The starting design is an antibody Fv modelled against a response regulator transcription factor from Alteromonadaceae, where it sits on a largely helical patch rich in basic and aromatic side chains.

Target sequence: MSLSIEQALPSKPTLSFREALSKRENQIAEKILEGLPNKRIASELFISERTVKFHCHNIYRKLEIRSRHALIARYYRDALLQASMNEDRH

Starting design: VH: EVQLVESGGGLVQPDGSLRLSCAVSGYSIDFLADYNWIRQTPGKGLEWVASVDGDGDTDYNPSVKGRITISRDGSKNTFYLQMNSLRAEDTAVYYCAKASFRLMSLVLDVWGQGTLVTVSS VL: DIQLTQSPSSLSASVGDRVTITCRASKSLSEEGINLLNWYQQKPGRAPKLLIYAASNLESGVPSRFSGSGSGTHFTLTISSLQPEDFATYYCQQDLDTYWTFGQGTKVEIK

Binder residues carry H: or L: for the heavy or light chain, and target residues have no prefix. Numbering runs sequentially along each chain rather than following an antibody scheme. Every structure and outcome here comes from a prediction model's assessment of the interface, not from measurement.

At the centre, H:Phe101 rests against Lys53, Phe54 and His57, while H:Leu32 lies against His57, Tyr60, Arg61 and Arg66. Acidic residues meet the target's positive charges: H:Asp34 and H:Asp53 pair with Lys53, H:Asp30 with Arg61, L:Asp95 with Arg50 and L:Glu32 with Arg24. Each variant is built on, and compared with, the best design so far, called the working design.

The first variant combines H:F101S with L:L96A and ranks lower. Serine removes the ring that lay against Lys53, Phe54 and His57, whereas L:Leu96 only grazed Ser48 and Arg50. The ring is the likelier loss, but the variant cannot be placed reliably on the target.

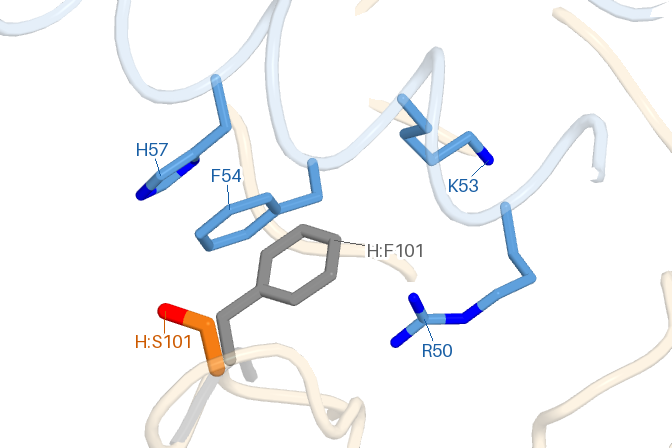
H:F101S is overlaid on the earlier pose beside Arg50, Lys53, Phe54 and His57, with the old side chain gray, the new one orange and target residues blue. In every panel, a dashed line is a polar contact in that particular model; the discussion ignores those that don't recur across predictions.

With H:F101L and H:L103I, computed binding goes down sharply. Again no trustworthy pose emerges. H:Leu103 only brushed Phe54, so the result suggests that hydrophobicity alone is not enough at H:101, where a broad, flat ring may be needed.

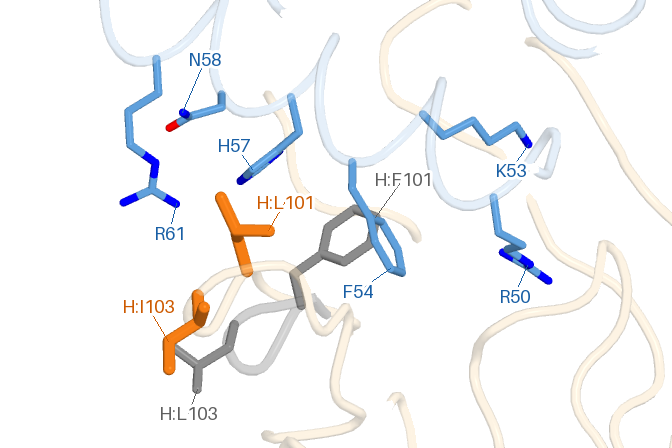
H:F101L and H:L103I are shown with Arg50, Lys53, Phe54, His57, Asn58 and Arg61.

Pairing H:G54V with H:F101W gives a better predicted binder, which becomes the working design. Tryptophan keeps the phenylalanine's partners and also reaches Arg50. Valine settles against Tyr60, where glycine made no lasting contact, and neighbouring H:Asp55 gains a hydrogen bond to Tyr60 and packing against Tyr60 and Arg68. These gains plausibly outweigh the lost H:Asp30 salt bridge to Arg61, though neither change can be credited alone.

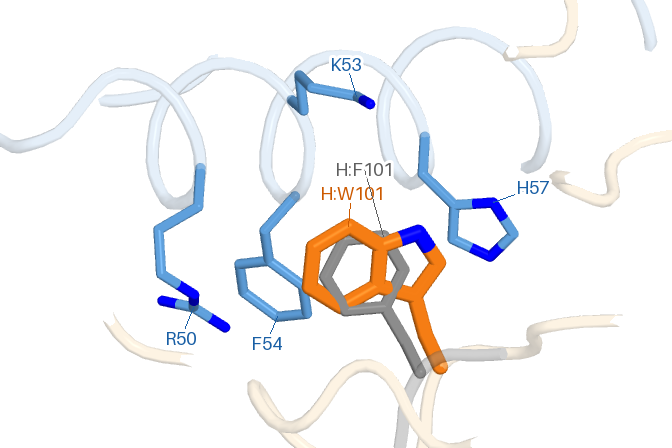
H:F101W is shown among Arg50, Lys53, Phe54 and His57.

The variant carrying H:D53E and L:L36D ranks worse. Glutamate keeps the charge at H:53 but is one carbon longer, and it loses the salt bridge and packing with Lys53. H:Val54 and H:Asp55 also let go of Tyr60. L:Asp36 trades packing on Arg50 for a salt bridge, which apparently does not compensate.

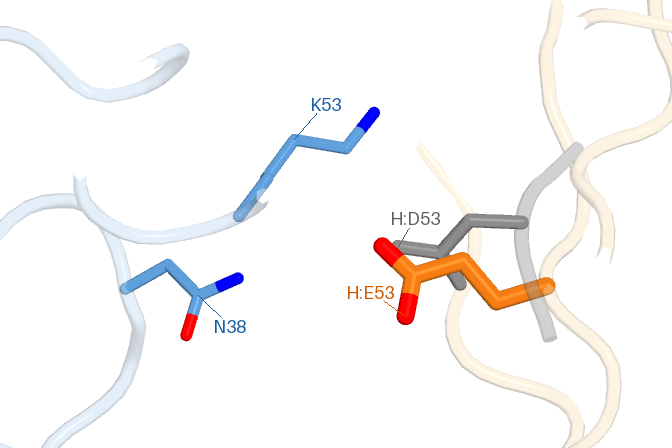
H:D53E appears beside Asn38 and Lys53.

On its own, L:I34T leaves computed binding about the same. Neither side chain makes a consistent contact with the target, so the added polarity probably has little to act on. The change is not kept.

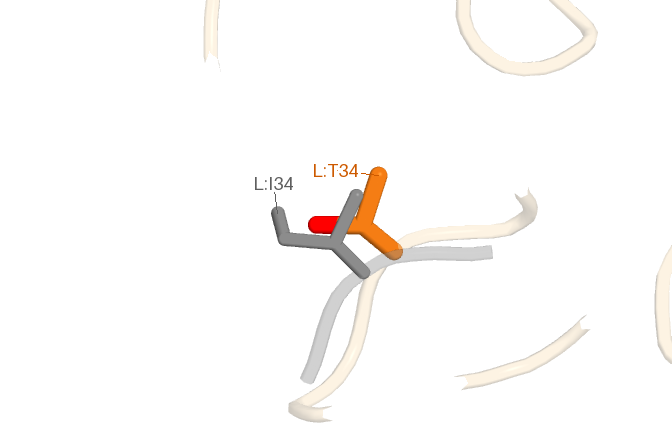
L:I34T is shown with no target residue near enough to draw.

Computed binding goes up with H:F31D and L:D95E, and both join the working design. H:Phe31, by now only skimming Arg66, gives way to an aspartate that forms a salt bridge with it. L:Glu95 retains the salt bridge and backbone hydrogen bond to Arg50. The new charge pair is an appealing explanation, although the changes are not separated, and some contacts lapse, including that of H:Trp101 with Arg50.

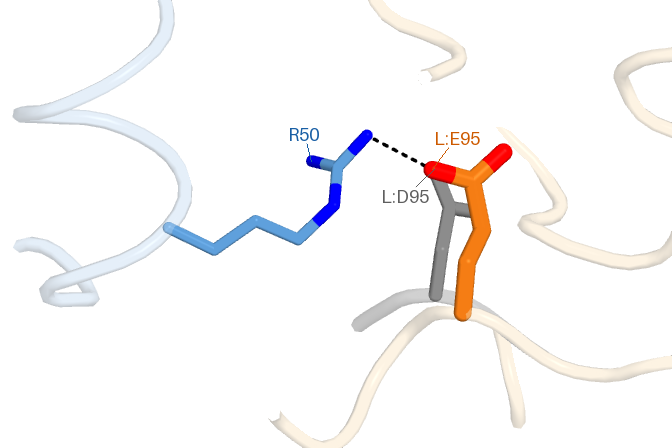
L:D95E is drawn next to Arg50.

Together, H:S105F and L:E32Y make a far poorer predicted binder. H:105 hardly meets Arg50 with either side chain. L:Glu32 at this stage only brushes Ile47 and Thr51, and tyrosine finds no stable partner. Elsewhere, L:Glu31 loses a salt bridge to Arg50 and H:Asp53 its packing on Lys53, so the added bulk may act indirectly.

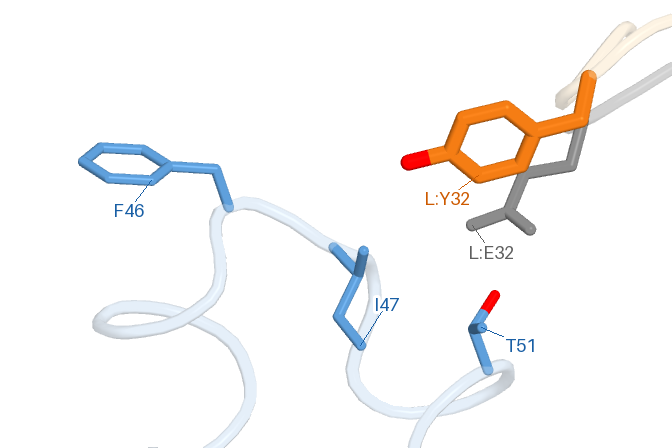
L:E32Y is shown with Phe46, Ile47 and Thr51.

The single change H:D30Y ranks higher and is carried forward. Tyrosine, like the aspartate it replaces, makes only glancing contact with Arg66. The gain belongs to this change, but the contacts do not explain it.

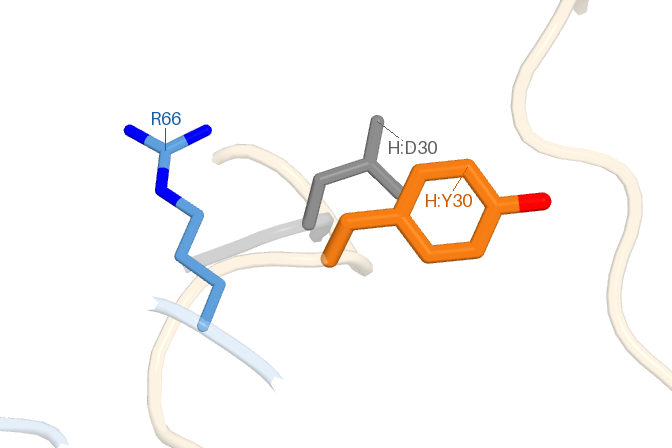
H:D30Y appears alongside Arg66.

With H:D34S, the design ranks lower. The short, neutral serine gives up the salt bridge to Lys53, and H:Asp53 stops packing against that lysine. H:Asp59 picks up a bridge to Lys53, but this seems an inadequate substitute for an acid at H:34.

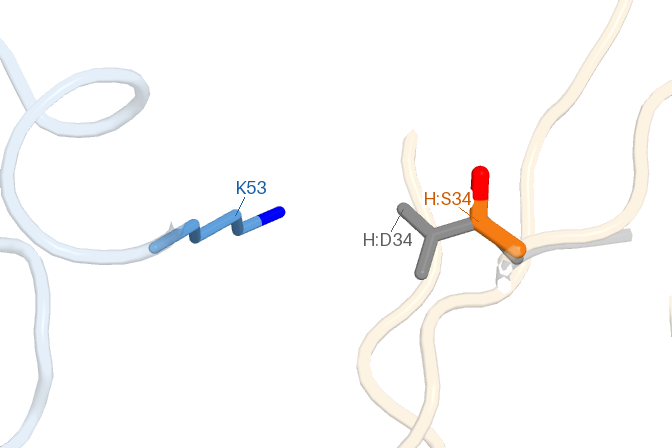
H:D34S is drawn with Lys53.

Combining L:E32A with L:I34T leaves the ranking essentially unchanged, and the working design stands. Alanine sheds only faint contacts with Ile47 and Thr51, and L:34 still has no steady partner. The glutamate at L:32 therefore looks dispensable here.

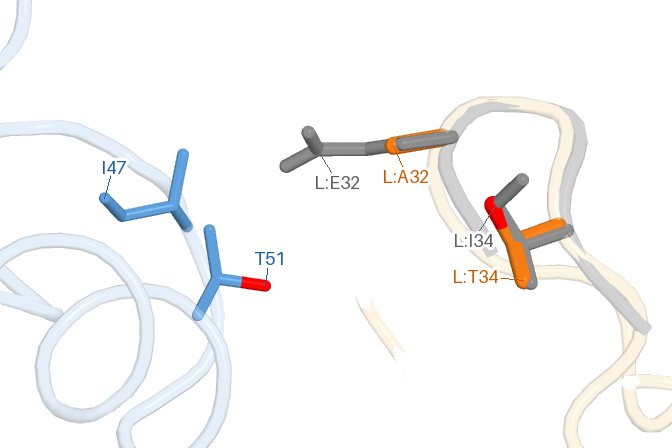
L:E32A and L:I34T are shown with Ile47 and Thr51.

The variant with H:L103G and H:M104R is about as good a predicted binder as the working design and is not adopted. H:103 stays marginal to Phe54. Arginine preserves methionine's packing on Phe54 and the backbone hydrogen bond to Arg50, perhaps because its long aliphatic stem can stand in for methionine.

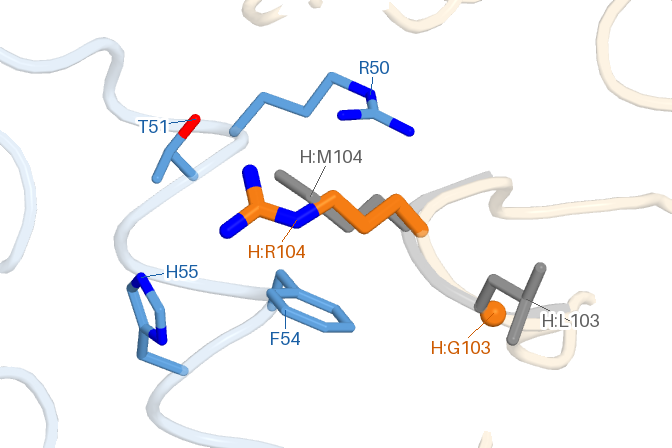
H:M104R and H:L103G appear with Arg50, Thr51, Phe54 and His55.

After H:D34E and L:E32R, computed binding holds roughly level, and neither change is kept. H:Glu34 maintains the salt bridge to Lys53, which fits a need for negative charge there, although H:Asp53 loses its own bridge. L:Arg32 lies near the like-charged Arg24, with no evident net cost to the pair.

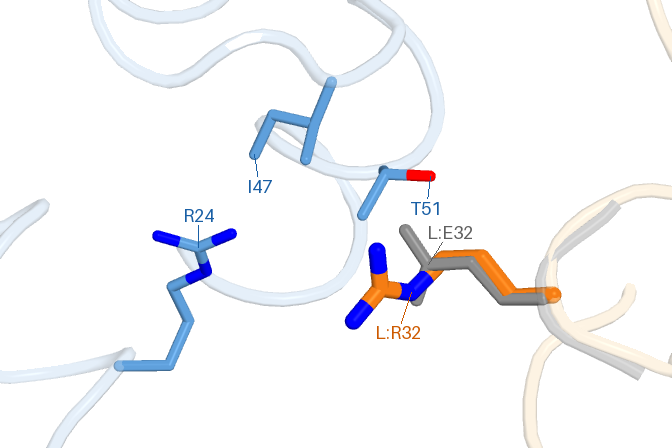
L:E32R is drawn with Arg24, Ile47 and Thr51.

A variant with H:D55T and L:L36V ranks far worse. Valine still rests on Arg50, but threonine loses the aspartate's hydrogen bonds to Tyr60 and the Arg68 backbone, along with its packing on both. H:Val54 also leaves Tyr60, and the H:Asp34 bridge to Lys53 breaks. This points to H:55 as the main cause without isolating it.

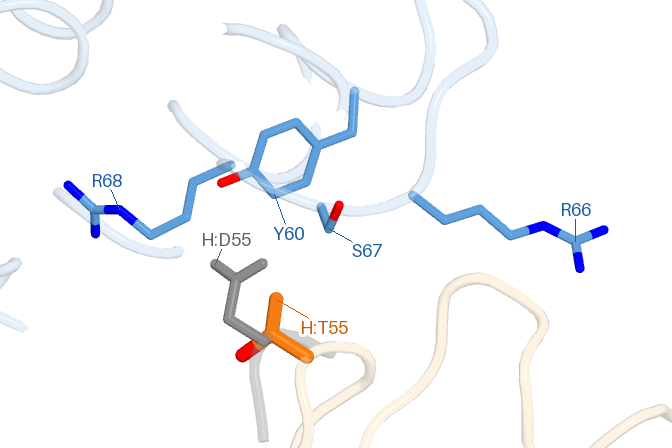
H:D55T is shown among Tyr60, Arg66, Ser67 and Arg68.

Computed binding goes down with H:L32I and H:M104R. Leucine nestles against His57, Tyr60 and Arg61, whereas isoleucine, branched nearer the backbone, only grazes His57, Tyr60 and Ile65. H:Arg104 keeps methionine's contacts and was tolerated alongside H:L103G, making H:32 the likelier source of the drop.

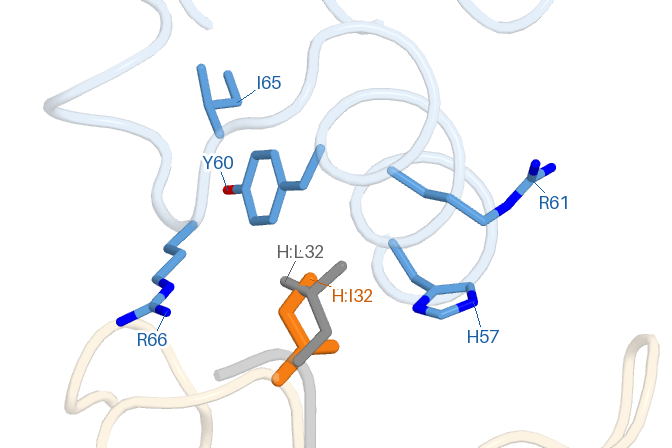
H:L32I appears with His57, Tyr60, Arg61, Ile65 and Arg66.

H:L32M with H:S105D yields a poorer predicted binder. Methionine holds on to His57 and Tyr60 but not Arg61, and H:Asp105 remains at the fringe of Arg50 without pairing with it. L:Glu31 also loses its bridge to Arg50, so either change could contribute.

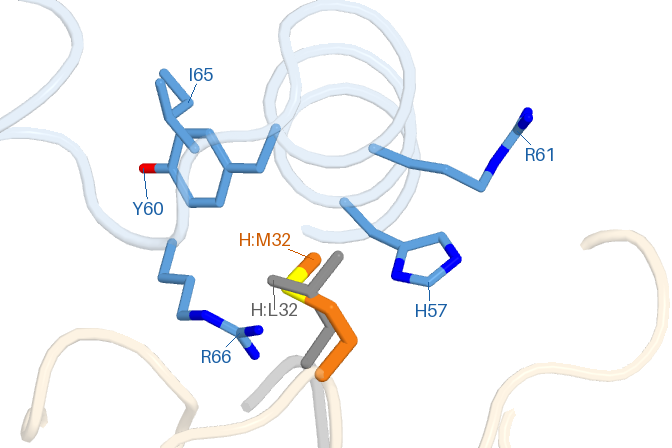
H:L32M is drawn with His57, Tyr60, Arg61, Ile65 and Arg66.

When H:L32I is paired with L:E31D, the design ranks far lower. Isoleucine packs against Tyr60 alone. The shorter acid at L:31 exchanges a hydrogen bond to Ser48 and a salt bridge to Arg50 for a hydrogen bond to Thr51. The drop is larger than in the other H:L32I variant, suggesting that glutamate's reach matters.

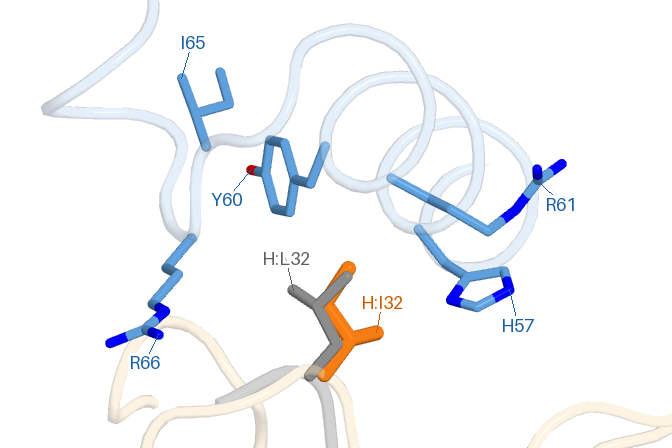
H:L32I is shown beside His57, Tyr60, Arg61, Ile65 and Arg66.

The best design overall carries H:D30Y, H:F31D, H:G54V, H:F101W and L:D95E. It ranks far higher than the starting design, and its interface is predicted with moderate confidence.

Final design: VH: EVQLVESGGGLVQPDGSLRLSCAVSGYSIYDLADYNWIRQTPGKGLEWVASVDVDGDTDYNPSVKGRITISRDGSKNTFYLQMNSLRAEDTAVYYCAKASWRLMSLVLDVWGQGTLVTVSS VL: DIQLTQSPSSLSASVGDRVTITCRASKSLSEEGINLLNWYQQKPGRAPKLLIYAASNLESGVPSRFSGSGSGTHFTLTISSLQPEDFATYYCQQELDTYWTFGQGTKVEIK

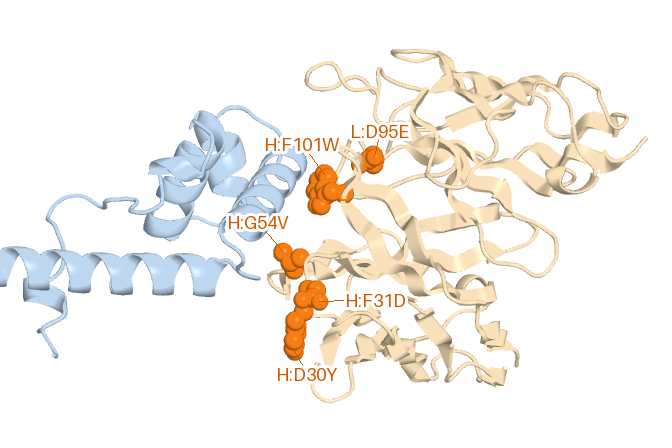
The whole final complex is shown with the target pale blue, the binder pale orange and side chains that differ from the start as orange spheres.

Against this target, the predictions favor a closely fitted hydrophobic centre surrounded by acids. The centre uses a large aromatic at H:101 against Lys53, Phe54 and His57, leucine at H:32 against His57, Tyr60 and Arg61, valine at H:54 on Tyr60, and a long side chain at H:104 on Phe54. Around it, the favored acids are aspartate at H:31 for Arg66, either acid at H:34 and aspartate at H:53 for Lys53, aspartate at H:55 for Tyr60 and Arg68, and glutamates at L:31 and L:95 for Arg50. Tyrosine is preferred at H:30 for reasons the contacts leave open.

The predictions argue against losing the ring at H:101, reshaping H:Leu32, removing the acid at H:34 or H:55, lengthening H:Asp53, shortening L:Glu31, or placing aromatics at both H:105 and L:32. Most of these preferences are inferred from paired changes, but together they suggest that side-chain length and shape matter here alongside charge.